# A minibinder against the helix and strand face of a putative L-PSP endoribonuclease

The binder covers a surface of the target, a putative endoribonuclease L-PSP protein, where a helix bearing aromatic side chains lies beside a strand with backbone available for hydrogen bonding. All structures and outcomes described here come from computation, and none has been measured.

Target sequence: MLNKAYCHSYDYKTGIISPDVAEQAEQCMKNIAAALIEAGAEIKDIVRVRYIVPDRHDFPKTWPVLQKWLGDVRPAATMIQAGLMEEAMKIEIEVTARKSATPTSDAPAPASAPGFL

Starting binder, 71 residues: PKEVSLYYFQLEDGSWTLVAMYFDEEAQEYNVYWLNAPPGMLDELIEEAKAFIMRRLRLSESEIEFIIKPL

Modelled complex:
Amino acid sequence: MLNKAYCHSYDYKTGIISPDVAEQAEQCMKNIAAALIEAGAEIKDIVRVRYIVPDRHDFPKTWPVLQKWLGDVRPAATMIQAGLMEEAMKIEIEVTARKSATPTSDAPAPASAPGFL
Amino acid sequence: PKEVSLYYFQLEDGSWTLVAMYFDEEAQEYNVYWLNAPPGMLDELIEEAKAFIMRRLRLSESEIEFIIKPL
């Protein structure tokens, strides 16, 4: 079963968006994690990610954050440079997850190699 | 030649991450690949990334312009 989640960079409780793209990426991942939990999935179930970044030069600034969240998951990933609905939005993240028949939170990720073919 | 960017950075534990990116003209999006290596193996990581990209694109090294730089 495939589930899509895409999240804006806003903190939904406060309505606040950071001006820093790396902090926006962190907030996106937090929002995605919460949405996945509600759907009975978790971050390790992510198989594909699409990044929407209005200024492609902002994308590398997010990589330490993305490595923290997804470095052991290694989903298939693409990025597009495209406008978002608000000027303050510097990144949007869309994920596709495949739920396992039995939830697993303890499986270690392999240490090397690209995460897809 | 096809332009491919290889960006690398070191994690707190001394290991390396490399992000390979290139633009896919057919899909009109960037493909993004993440590779890792233990401490001290950055040169090997870069060569692994080049080989991976050459295999993925079915291109020889002379057909690719690798842009290699730290984050």

The binder's third strand pairs with the target strand, through backbone hydrogen bonds from its Tyr30 to target Met79 and from its Val32 to target Ala77. On the target helix, Trp63 is surrounded by binder Tyr7, Phe9, Val19, Met21, Trp34 and Leu71. Each variant is made from the best design so far and compared with it, and edits carry forward only where stated.

## The strand pairing and the neighboring helix

Under V32I, predicted affinity for the target holds about steady. Isoleucine keeps this third-strand position's backbone bond and its contacts with target Phe59, Ala77 and Thr78, and also reaches Met79. The site appears to accept a slightly larger beta-branched side chain without rewarding it, so valine stays.

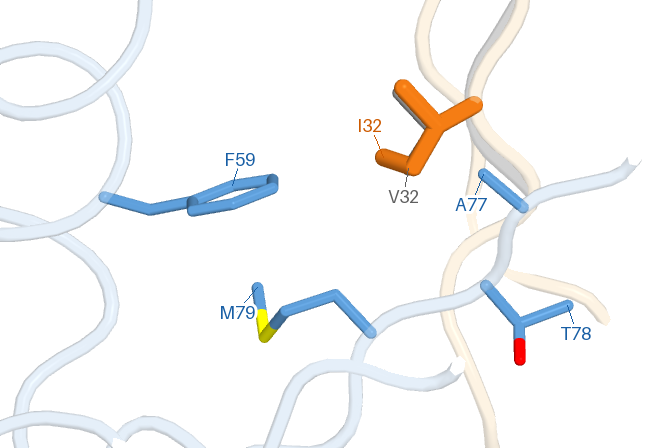
V32I beside target Phe59, Ala77, Thr78 and Met79, with the old side chain gray, the new one orange and target residues blue. The close-ups each come from a single predicted structure, whose polar contacts are dashed; the description keeps to bonds found in a majority of the models.

The Y30V variant is predicted to associate less readily than the best design so far. Valine still hydrogen-bonds through its backbone to target Met79 and rests against it, while binder Glu29 gains contact with target Ile80. Tyrosine's broad ring probably covers the methionine better than a small branched group can.

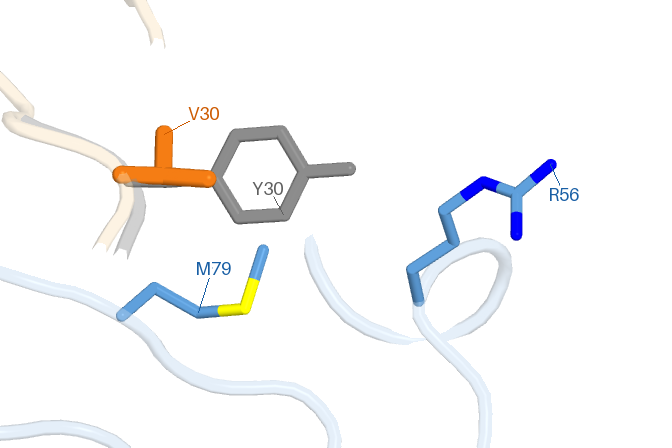
Y30V with target Arg56 and Met79.

Variant T17Q is modelled as roughly affinity-preserving and is not kept. Threonine and glutamine alike only graze target Gln67 from the binder's second strand, which suggests that this polar exchange is too peripheral to matter.

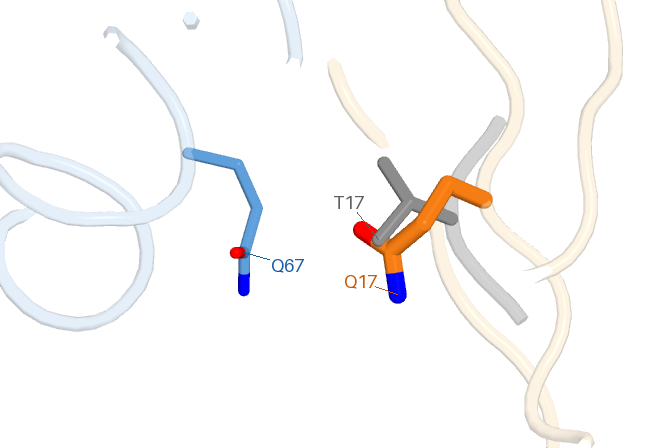
T17Q with target Gln67.

One would expect the W34V variant to bind far more weakly than the best design so far. Binder Trp34, on the third strand, lies against target Trp63, Leu66 and Gln67, and with valine there the binder cannot be placed reliably. Valine is presumably too short to span this stretch of helix.

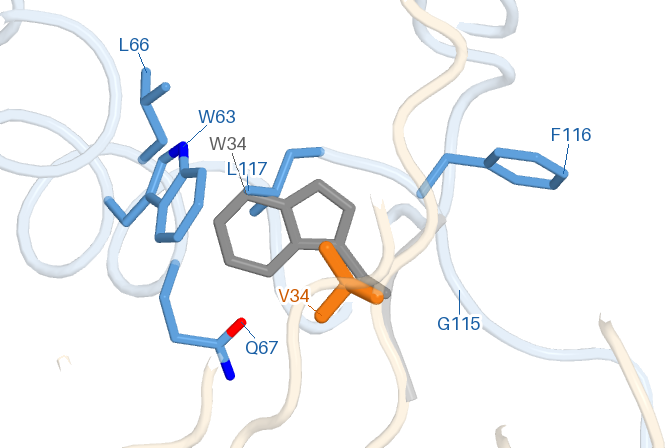
W34V with target Trp63, Leu66, Gln67 and Gly115 to Leu117.

As for T17A, V32A and F52Y together, the binder is predicted to hold the target far more loosely, and no dependable complex emerges. Binder Val32 was well embedded in the interface, whereas Thr17 skimmed target Gln67 and Phe52, in the binder's helix, had no lasting target contact. Lost packing at position 32 is a plausible cause, but this variant does not isolate it.

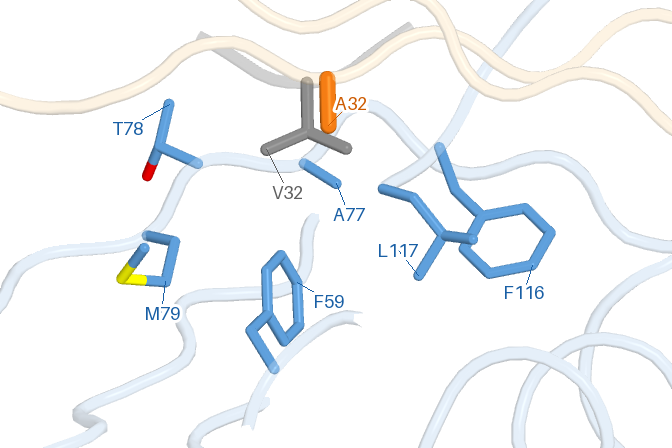
V32A with target Phe59, Ala77, Thr78, Met79, Phe116 and Leu117.

Under Y30I, computed affinity drops sharply. Tyrosine supplied packing and a backbone bond at target Met79, and with isoleucine the binder's placement becomes uncertain. Like valine, isoleucine favors strands, so the ring seems to count for more than strand preference. The contacts do not explain why isoleucine costs more than valine.

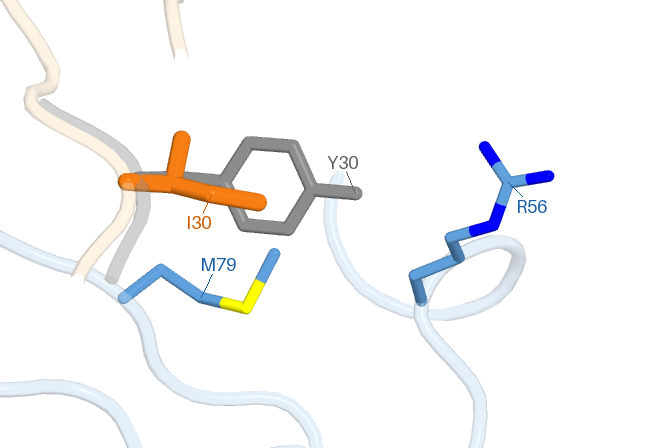
Y30I with target Arg56 and Met79.

The E29H variant is predicted to associate more readily and becomes the best design so far. Histidine sits against target Thr78 from the binder's third strand, just as glutamate did. The edit removes a negative charge and adds a ring, but the unchanged contacts leave the gain unexplained.

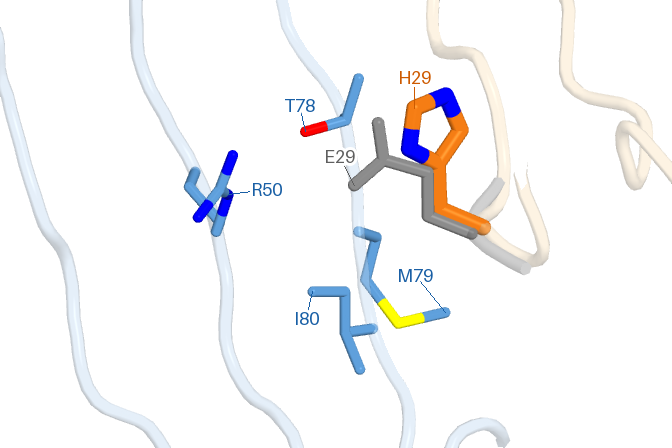
E29H with target Arg50, Thr78, Met79 and Ile80.

## Around target Trp63 and along the binder's third strand

The variant combining M21W, Y30V and W34L is modelled as strongly affinity-lowering. On the binder's second strand, Trp21 adds target Pro60 and Met79 to methionine's contacts with Phe59 and Trp63. Binder Val30 keeps the strand pairing, while Leu34 gives up target Trp63 and Leu66, retains Gln67 and meets Leu117. Y30V was already unfavorable alone, and the missing ring at position 34 may add to the cost.

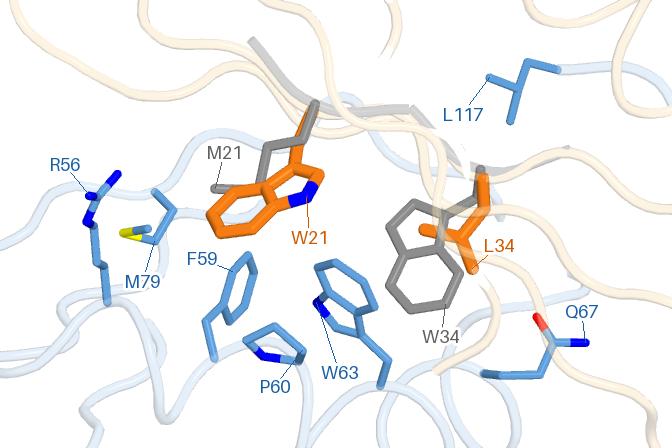
W34L and M21W with target residues including Phe59, Pro60, Trp63, Gln67 and Met79.

One would expect F9T to make binding much weaker. In the best design so far, Phe9 on the binder's first strand lies across target Trp63, Pro64 and Gln67. With threonine no reliable arrangement is found, probably because a small polar group cannot cover this largely nonpolar patch.

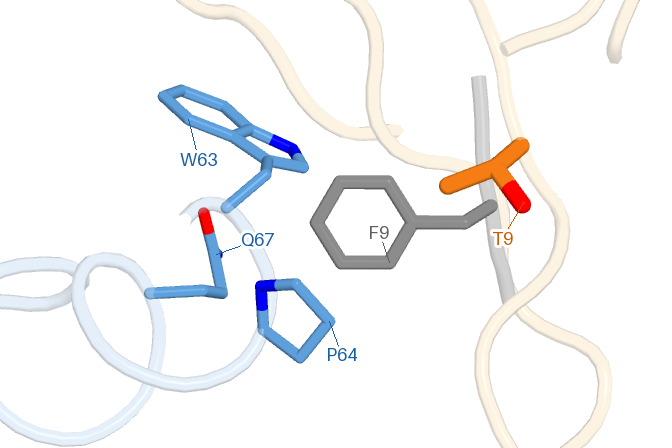
F9T with target Trp63, Pro64 and Gln67.

With F9L, the predicted hold on the target is far looser. Leucine keeps target Pro64 but loses Trp63 and Gln67, although binder Trp34 gains contact with target Gly71. Hydrophobicity alone appears insufficient at position 9, which seems to need the breadth of an aromatic ring.

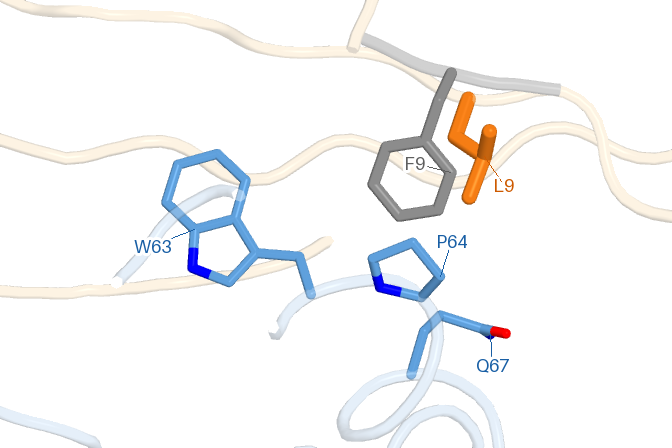
F9L with target Trp63, Pro64 and Gln67.

Under N31G, V32L and N36D, all on the binder's third strand, predicted affinity goes down. Binder Gly31 loses a faint contact with target Thr78, and binder Leu32 adds target Tyr51. Binder Asp36 trades glancing contacts for a salt bridge to target Arg74. Glycine's flexibility or leucine's shape could outweigh the additions, but their effects cannot be separated here.

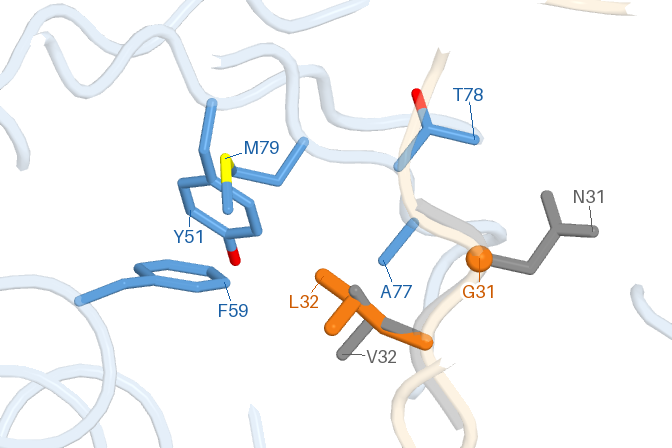
V32L and N31G with target Tyr51, Phe59, Ala77, Thr78 and Met79.

The variant carrying F9W, H29E and W34F is predicted to associate more readily, and all three edits carry forward. Binder Trp9 keeps target Trp63 but not Pro64 or Gln67, and binder Phe34 keeps target Trp63 and Gln67 but not Leu66. The restored binder Glu29 stays against target Thr78 and now forms a salt bridge with Arg50, while binder Met21 loses target Trp63. Moving the larger ring from position 34 to 9 may suit the helix, and the charge pair may help, but no single edit can take the credit.

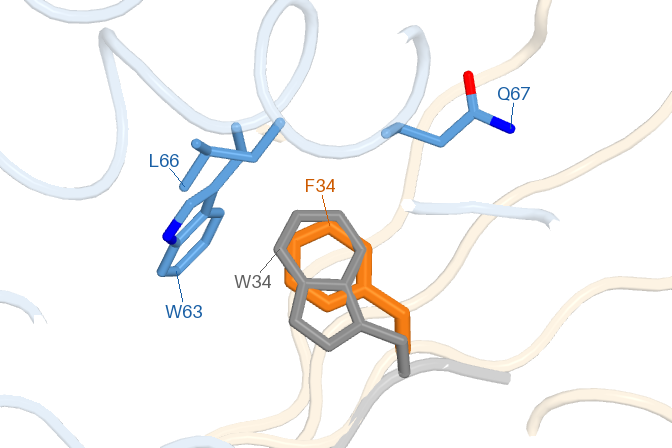
W34F with target Trp63, Leu66 and Gln67.

## The rim of the interface

Variant S15G is modelled as roughly affinity-preserving, and serine stays. Neither residue makes persistent target contact from this spot on the binder's second strand, which is consistent with the neutral result.

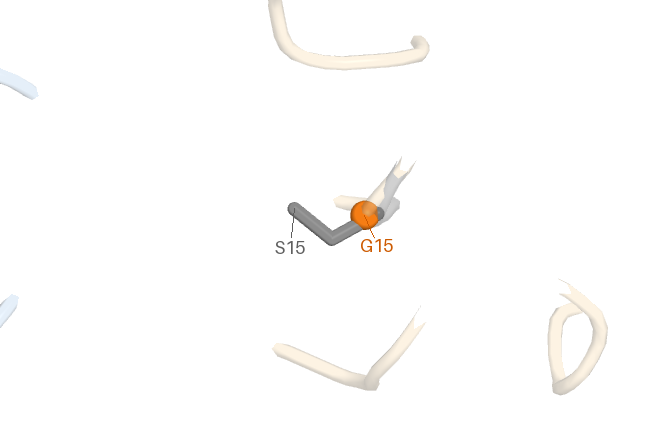
S15G, with no target residue near enough to be drawn.

One would expect the Q28I variant to bind far more weakly. Both side chains only brush target Ile80 from the binder's third strand. Elsewhere, binder Val32 loses target Thr78 and binder Met21 regains target Trp63. The sheet may shift a little, but these changes do not account for so large a loss.

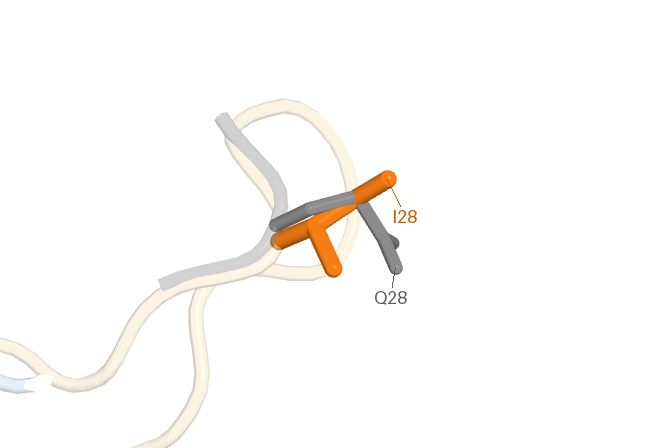
Q28I, with no target residue within drawing range.

As for L11Y, E29M and F34I together, predicted binding is far looser, with no trustworthy placement of the binder. Previously, binder Leu11 on the first strand grazed target Gln67, binder Glu29 paired with target Arg50, and binder Phe34 met target Trp63 and Gln67. Removing both a charge and a ring could explain the result, though each edit's share is unknown.

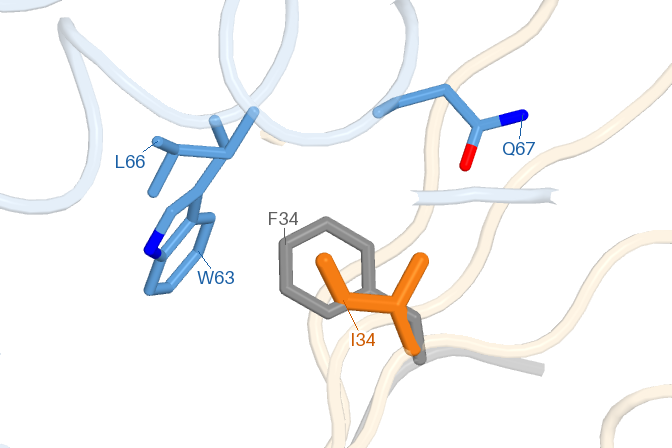
F34I with target Trp63, Leu66 and Gln67.

## The nonpolar surface from target Phe59 to Pro64

Under V32L alone, computed affinity falls. Leucine keeps valine's contacts and backbone bond and adds target Trp63 and Met79, while binder Met21 also reaches target Trp63. Since isoleucine was tolerated earlier, this position probably prefers a beta-branched shape to extra reach.

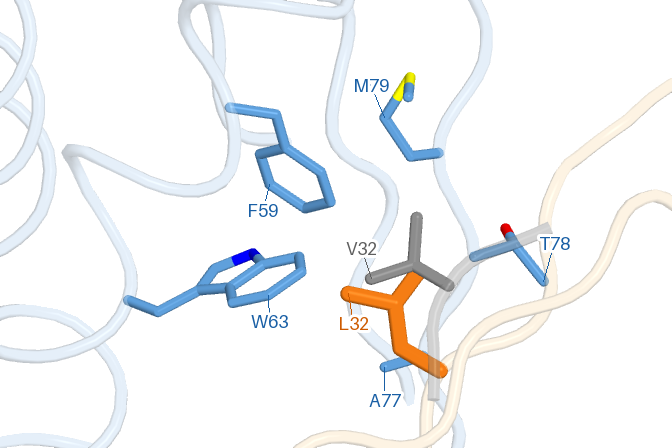
V32L with target Phe59, Trp63, Ala77, Thr78 and Met79.

The L71R variant is predicted to associate far less readily. The binder's terminal leucine nestles against target Pro60, Trp63 and Pro64, whereas arginine retains only Trp63. Binder Val32 also loses target Thr78, and binder Met21 gains target Trp63. A long charged side chain is likely a poor partner for the nonpolar proline rings.

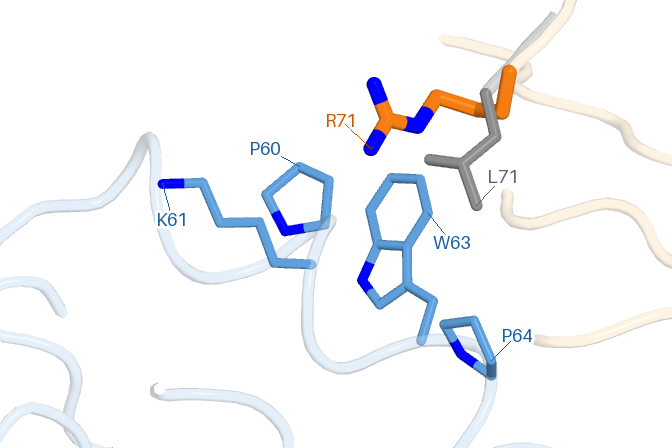
L71R with target Pro60, Lys61, Trp63 and Pro64.

Variant V32F is modelled as strongly affinity-lowering. Phenylalanine keeps valine's packing partners and reaches target Tyr51, but the backbone bond to target Ala77 disappears. Binder Met21 also switches from target Phe59 to Trp63. The ring appears bulky enough to pry the paired strands apart.

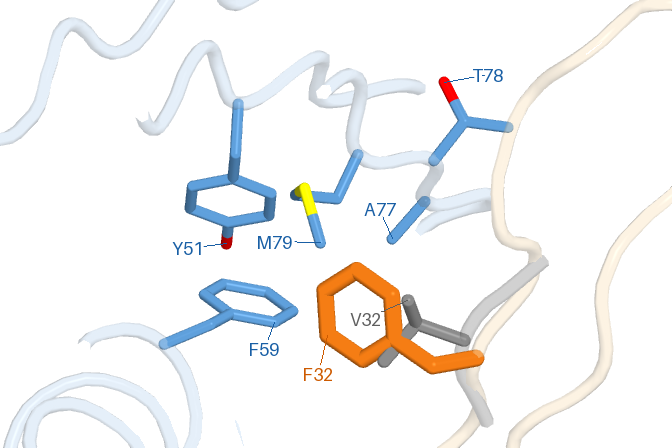
V32F with target Tyr51, Phe59, Ala77, Thr78 and Met79.

One would expect the Y7T variant to bind more tightly, and the edit is kept. Threonine, like tyrosine, rests against target Trp63 from the binder's first strand, so the contacts offer no clear reason. A smaller, strand-favoring residue may steady the sheet or leave more room for binder Trp9.

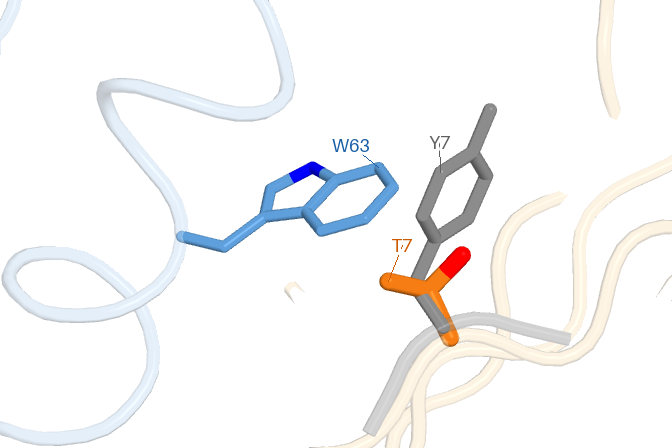
Y7T with target Trp63.

## The whole interface

The best design overall carries Y7T, F9W and W34F, with binder position 29 back at glutamate. It is predicted to bind far better than the start, and its interface is modelled with confidence.

Final binder: PKEVSLTYWQLEDGSWTLVAMYFDEEAQEYNVYFLNAPPGMLDELIEEAKAFIMRRLRLSESEIEFIIKPL

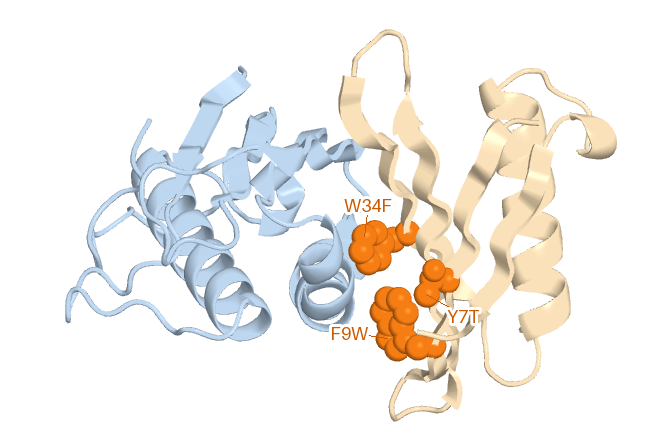
The final complex, with the target pale blue, the binder pale orange and the side chains changed by Y7T, F9W and W34F as orange spheres.

On the target helix, the predictions favor a largely nonpolar enclosure around Trp63, with aromatic rings at binder positions 9 and 34. Tryptophan at 9 with phenylalanine at 34 features in the best design, and every variant lacking a ring at either position fares far worse. Threonine is favored over tyrosine at binder position 7 in this setting, and leucine over arginine at 71, against target Pro60 and Pro64. Binder Val19 and Met21 complete the patch, though neither is varied alone.

Along the target strand, the predictions favor intact backbone bonds to Ala77 and Met79, with tyrosine at binder position 30 and valine or isoleucine at 32. Binder position 29 accepts histidine or glutamate, but the salt bridge to target Arg50 is not seen in the final complex and should not be relied on. The substitutions to avoid here are valine or isoleucine at 30, leucine or phenylalanine at 32 despite their added contacts, and, for unclear reasons, isoleucine at 28.